Researcher: The target is 5-hydroxyisourate hydrolase from Braconidae: MNKPHISTHILDTSLGNPVPDVSIKLYKYYKTTWSFISESKTLSNGRCEDLLQVANETLTADRYKLVFEVKKYFDSTNTNSLYPEIDVIIEIKNADQNYHLPLLLNPYGYSTYRGS

The starting design is a 70-residue minibinder: SALAEWLGGELAQNAQALKAWVALARNAIAHGEGTPKGRRLNQEVLREVLRRVTDPEEKRVAREGLRALS

Computed backbone of the complex, before any changes:
Amino acid sequence: MNKPHISTHILDTSLGNPVPDVSIKLYKYYKTTWSFISESKTLSNGRCEDLLQVANETLTADRYKLVFEVKKYFDSTNTNSLYPEIDVIIEIKNADQNYHLPLLLNPYGYSTYRGS
Amino acid sequence: SALAEWLGGELAQNAQALKAWVALARNAIAHGEGTPKGRRLNQEVLREVLRRVTDPEEKRVAREGLRALS
């Protein structure tokens, strides 16, 4: 039985590829600051399946921040981009659900949403 | 492609995500971003959305995206 988790999937919709090897840092809001939880990297298919498991942490009903460190990816293709990183803050109110958060990525724009 | 089918299915289930994504795709073109491969992926995604949605507004948004990508 899988524990509730946070996952993501990065797709470069300008190139038509998944985005591998992007570092994602997860933070939890605690006492007015962001406490570091974990750092993970996307797999070859652009997915990161469980940001909490790498730190052996349990999902809680809290405010979380995902930091997508996309600069290295754009640098590797000599692509100018607006984003050295992309921060996504979410508030989880039901900790017994999974939260999948795709990042649809272009050099000068992005979109994220709660996926399946 | 499998990516287009997955993303099209996701956007077909979330009208606000569809609108945001179409806006993102249109802005990429306006700024000279993207490649022929990326354009083809985005077209495949929108065709998948059109196969799945029944709501007229969602159909209109997807068709506007396809026109912008043509």

What does the site look like?

Modeller: The target's strands present hydrophobic L11 and L104 beside polar H9, N106 and S111. Its loops contribute T13 to L15, H100, P102, P107, Y108 and Y113 to S116. Structures and outcomes alike are computed, so each verdict reflects a predicted interface and not an assay. Each design is compared with the best so far, the parent sequence.

Researcher: Which direction does the predicted affinity move with L3D?

Modeller: Sharply upward, and the change is kept. The starting design cannot be placed reliably on the target, whereas this one docks with D3, in the first helix, against the target's L11. Aspartate may suit a partly exposed position better than leucine, though that contact alone hardly explains the gain.

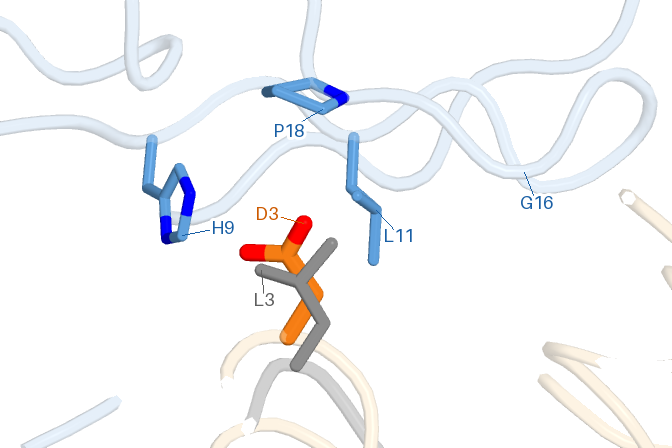
L3D, with the old side chain in gray, the new one in orange and target residues H9, L11, G16 and P18 in blue. In every panel, a dashed line is a polar contact in that particular model; only those that persist from model to model count as bonds in the text.

Researcher: Would N14V be a step backward for this binder?

Modeller: Yes, predicted binding worsens greatly. The binder's loop residue N14 only grazes the target's Y113 and R114, and valine keeps no lasting contact. Elsewhere, the backbone of binder L24 gains a hydrogen bond to target N106, but binder E10 loses its bond to Y113. Asparagine may support a turn that branched valine adopts poorly.

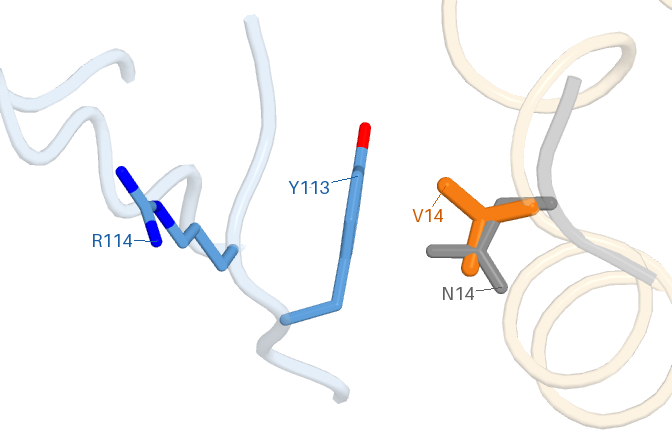
N14V beside target residues Y113 and R114.

Researcher: Tell me whether E10Q leaves binding better or worse than in the parent sequence.

Modeller: Much worse, as modelled. From the first helix, E10 hydrogen-bonds to the target's Y113 and S116, including the S116 backbone. With glutamine, no reliable complex emerges. The two side chains are similar in size, so the negative charge, or having two acceptor oxygens, probably matters.

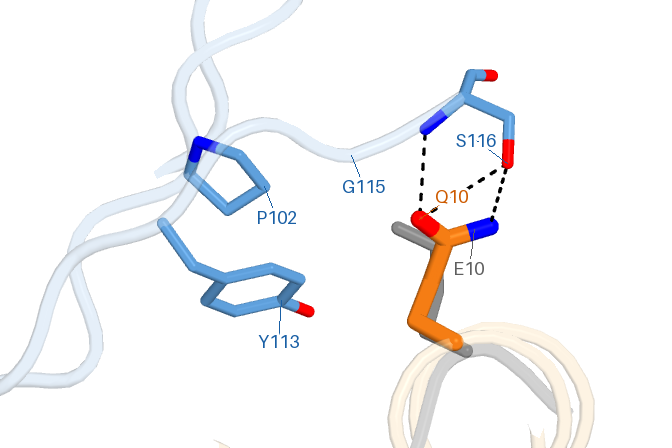
E10Q with target residues P102, Y113, G115 and S116.

Researcher: Does the W6Y design gain or lose affinity?

Modeller: It loses a great deal of predicted affinity. W6, in the first helix, lies against the target's H9 and P102, and with tyrosine the binder's placement becomes uncertain. The smaller ring presumably cannot cover the same surface.

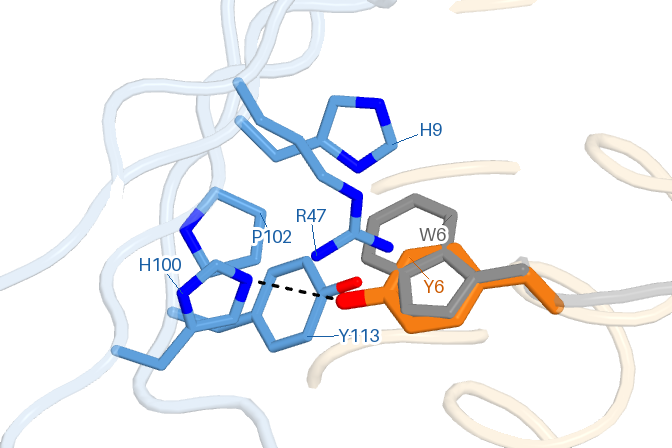
W6Y with target residues H9, R47, H100, P102 and Y113.

Researcher: Suppose I say G38F would impair recognition of the target. True?

Modeller: True, recognition is predicted to suffer badly. G38, in the third helix, sits just within reach of target residues T13 to G16. The phenylalanine design has no dependable docking, which suggests there is no room for a ring so close to that stretch.

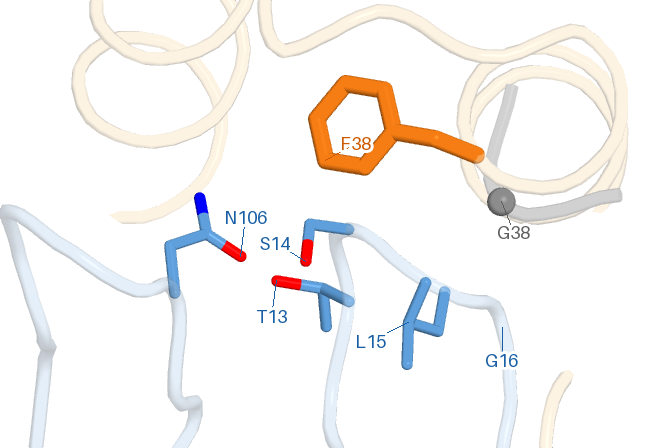
G38F laid onto the parent sequence's pose, with target residues T13 to G16 and N106.

Researcher: Where does L41F stand relative to the parent sequence?

Modeller: Ahead in predicted binding, so F41 carries forward. Both side chains rest on the target's G16 from the third helix, and binder K37 now adds a hydrogen bond to the G16 backbone. Glycine leaves its backbone exposed, and a flat ring may cover it better than leucine does.

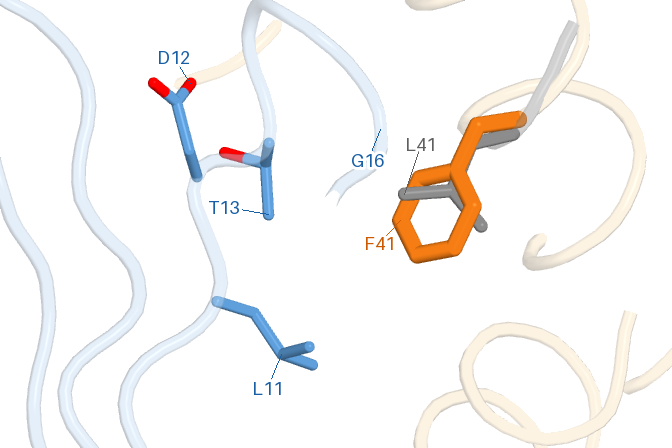
L41F with target residues L11, D12, T13 and G16.

Researcher: Which way does affinity move with L24Y and E33K together?

Modeller: Steeply downward, in the prediction. L24, in the second helix, nestles against the target's L104, N106, G109 and Y110. Tyrosine keeps these neighbours, reaches S111 and hydrogen-bonds to T13, N106 and the backbones of L104 and N106. In the binder's loop, E33 touches target P107 and Y108, while lysine retains only Y108.

Binder T35 and K37 trade old contacts for new ones, with T35 losing its backbone pairing with target S14, and binder E10 loses its bond to Y113. The larger ring may shift the binder, but neither change can be blamed alone.

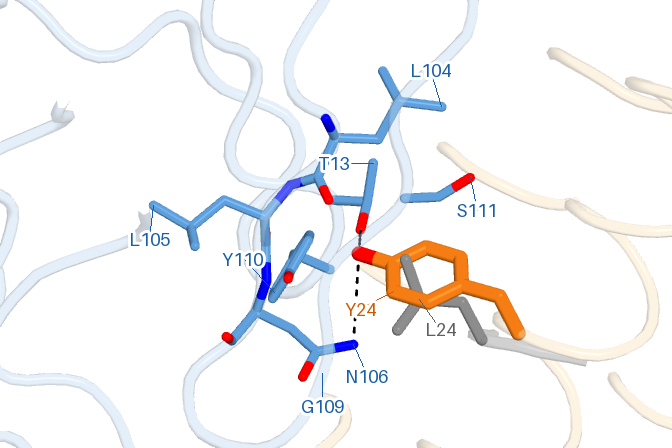
L24Y with target residues T13, L104, N106, G109, Y110 and S111.

Researcher: Would E33V be a step backward?

Modeller: No, a predicted step forward, and it joins the parent sequence. Valine touches the target's P107 and Y108 as glutamate does, but a nonpolar side chain plausibly suits those rings better. Binder N27 also gains a hydrogen bond to the Y108 backbone, while binder K37 loses its bond to G16.

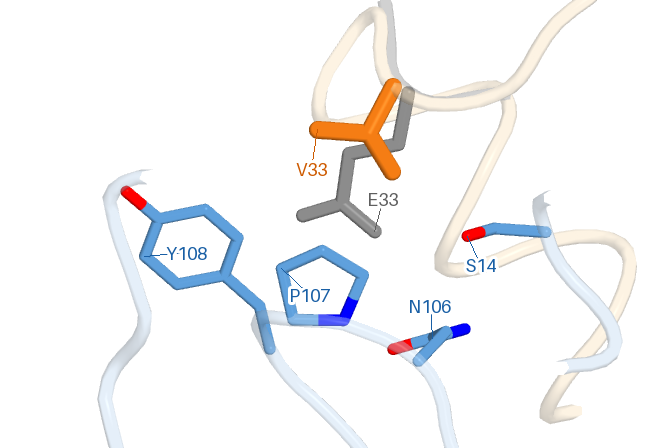
E33V with target residues S14, N106, P107 and Y108.

Researcher: Do G38I and N42D together leave binding better or worse?

Modeller: Far worse, by prediction. In the third helix, isoleucine presses on the target's T13, S14 and L15, which glycine only skims. N42 hydrogen-bonds to the T13 backbone, whereas aspartate, lacking an amide donor, scarcely reaches T13. The binder also loses W6's contact with target L11, N27's bond to Y108 and T35's pairing with S14. Crowding, the missing donor or both could be responsible.

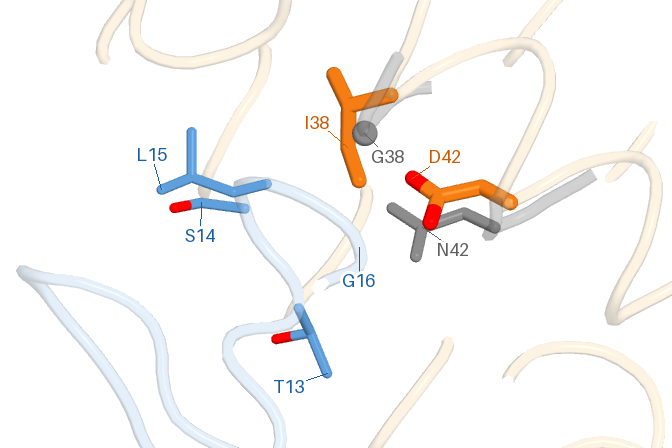
G38I and N42D with target residues T13 to G16.

Researcher: Does a design with E10L and Q13S gain or lose affinity?

Modeller: It is predicted to lose heavily. Both changes lie in the first helix. Leucine touches the target's Y113 and G115 but cannot make glutamate's hydrogen bonds to Y113 and S116, and serine gives up Q13's faint contact with S116. The changes are not separated here, though E10Q also points to a need for glutamate.

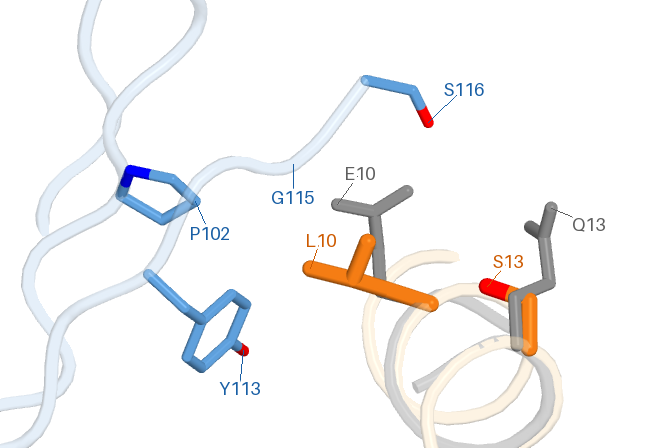
E10L and Q13S with target residues P102, Y113, G115 and S116.

Researcher: Is it true that T35H would impair recognition?

Modeller: True, modelled recognition is impaired. Histidine preserves this loop position's backbone pairing with target S14 and adds contact with L15, but binder K37 loses a hydrogen bond to target N17. The bulkier side chain may unsettle the start of the third helix.

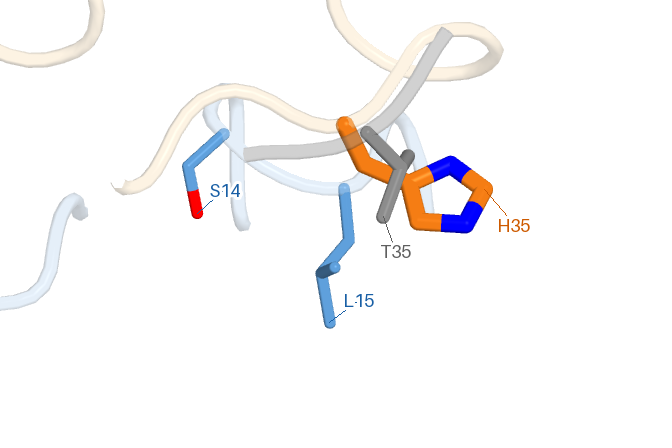
T35H beside target residues S14 and L15.

Researcher: Where does G34L stand against the parent sequence?

Modeller: Ahead in computed binding, and it is retained. Glycine in this binder loop only brushes the target's S14, while leucine settles against it. Neighbouring T35 gains another hydrogen bond to the S14 backbone. Leucine probably fills available space and may steady the loop.

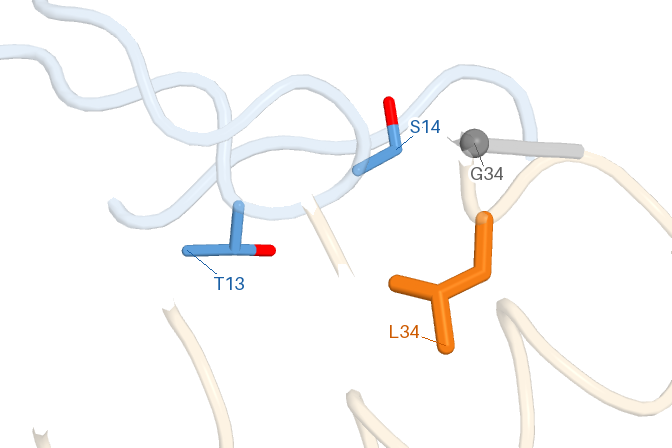
G34L beside target residues T13 and S14.

Researcher: Which direction does affinity take with A20Q and W21F?

Modeller: Upward, as predicted, and both changes carry forward. In the second helix, A20 hardly reaches the target's S111, whereas the longer glutamine hydrogen-bonds to S111 and the T112 backbone. W21 leans on target L104, while phenylalanine only grazes L104 and T13. The new bonds are a plausible explanation, but the pair shares the credit.

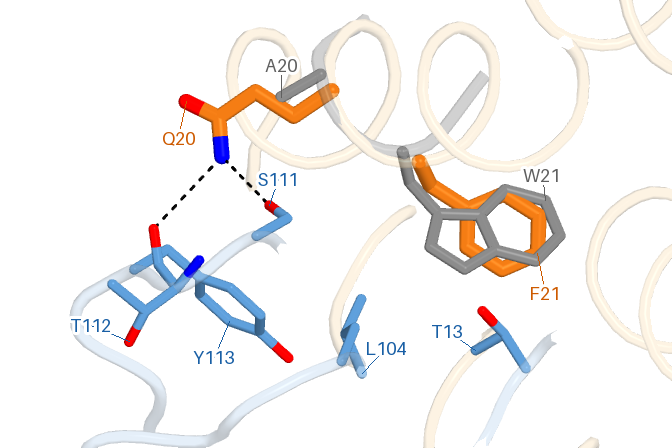
A20Q and W21F with target residues T13, L104, S111, T112 and Y113.

Researcher: Would V33A set the binder back?

Modeller: No, predicted binding more or less stands still, and V33 stays. Alanine keeps the contact with target P107 and drops the one with Y108. So valine's advantage over glutamate may come more from removing a long, charged side chain than from touching Y108.

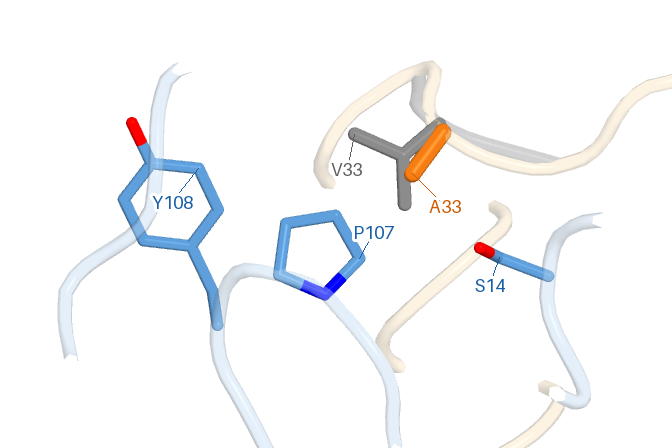
V33A with target residues S14, P107 and Y108.

Researcher: Is binding better or worse with A28S?

Modeller: Neither; it is predicted to be about equal, so A28 remains. Both residues make only glancing contact with the target's S14 and N106 from the second helix, and the added hydroxyl finds no hydrogen-bond partner on the target.

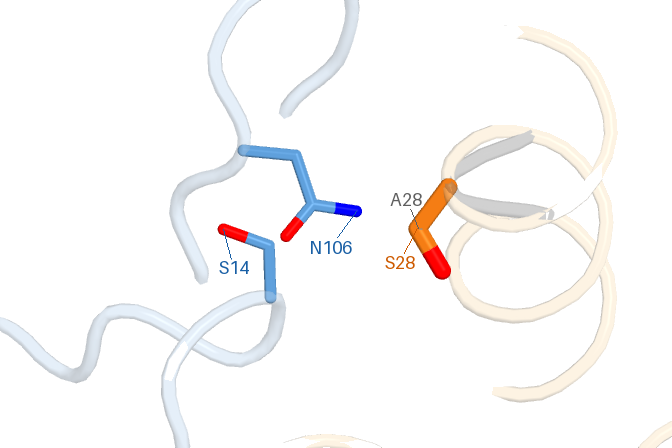
A28S beside target residues S14 and N106.

Researcher: Does N42Q gain or lose affinity?

Modeller: Neither; expected affinity is essentially unchanged, and the parent sequence keeps N42. Glutamine preserves the hydrogen bond to the target's T13 backbone and adds some packing there. An amide of either length seems to serve.

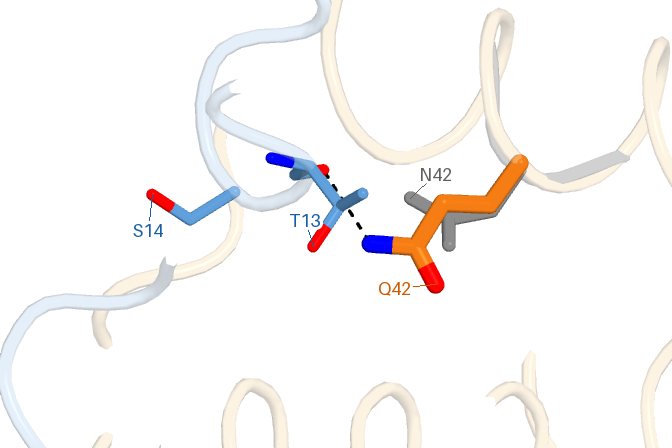
N42Q beside target residues T13 and S14.

Researcher: Which design is best overall?

Modeller: The one combining L3D, A20Q, W21F, E33V, G34L and L41F. Its interface is confidently modelled, and its predicted binding is far better than the start's. Its sequence is: SADAEWLGGELAQNAQALKQFVALARNAIAHGVLTPKGRRFNQEVLREVLRRVTDPEEKRVAREGLRALS

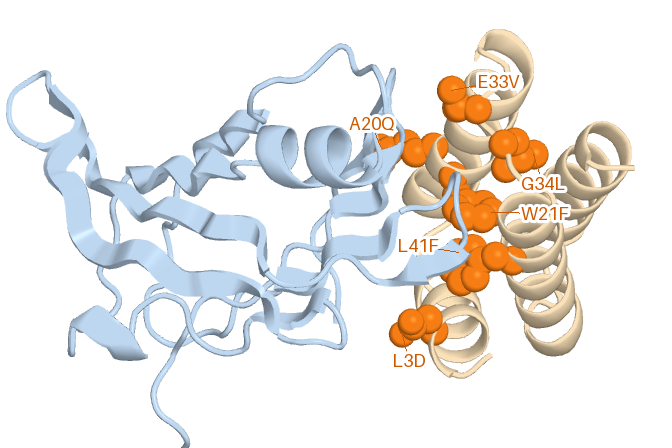
The whole final complex, with the target in pale blue, the binder in pale orange and side chains that differ from the start as orange spheres.

Researcher: What does this target want from a binder?

Modeller: In the first helix, the predictions favor aspartate at position 3 beside target L11, tryptophan at 6 across target H9, L11, H100 and P102, and glutamate at 10 bonding to target Y113 and S116. Binder L7 and L24 supply hydrophobic cover for target L104. In the second helix, Q20, favored together with F21, bonds to target S111 and T112, while N27 and H31 engage target Y108.

In the following loop, the predictions favor a small nonpolar residue at 33 against target P107, with leucine at 34 and threonine at 35 holding target S14. In the third helix, they favor glycine at 38, phenylalanine at 41 over target G16, and an amide at 42 for the target's T13 backbone.

They argue against bulk at binder position 38, a neutral residue at 10, tyrosine at 6, valine at 14 and histidine at 35. Tyrosine at 24, lysine at 33, serine at 13 and aspartate at 42 are suspect only as members of pairs. Added contact appears to help where there is room for it, and not where it disturbs the hydrogen bonds to the target's loops.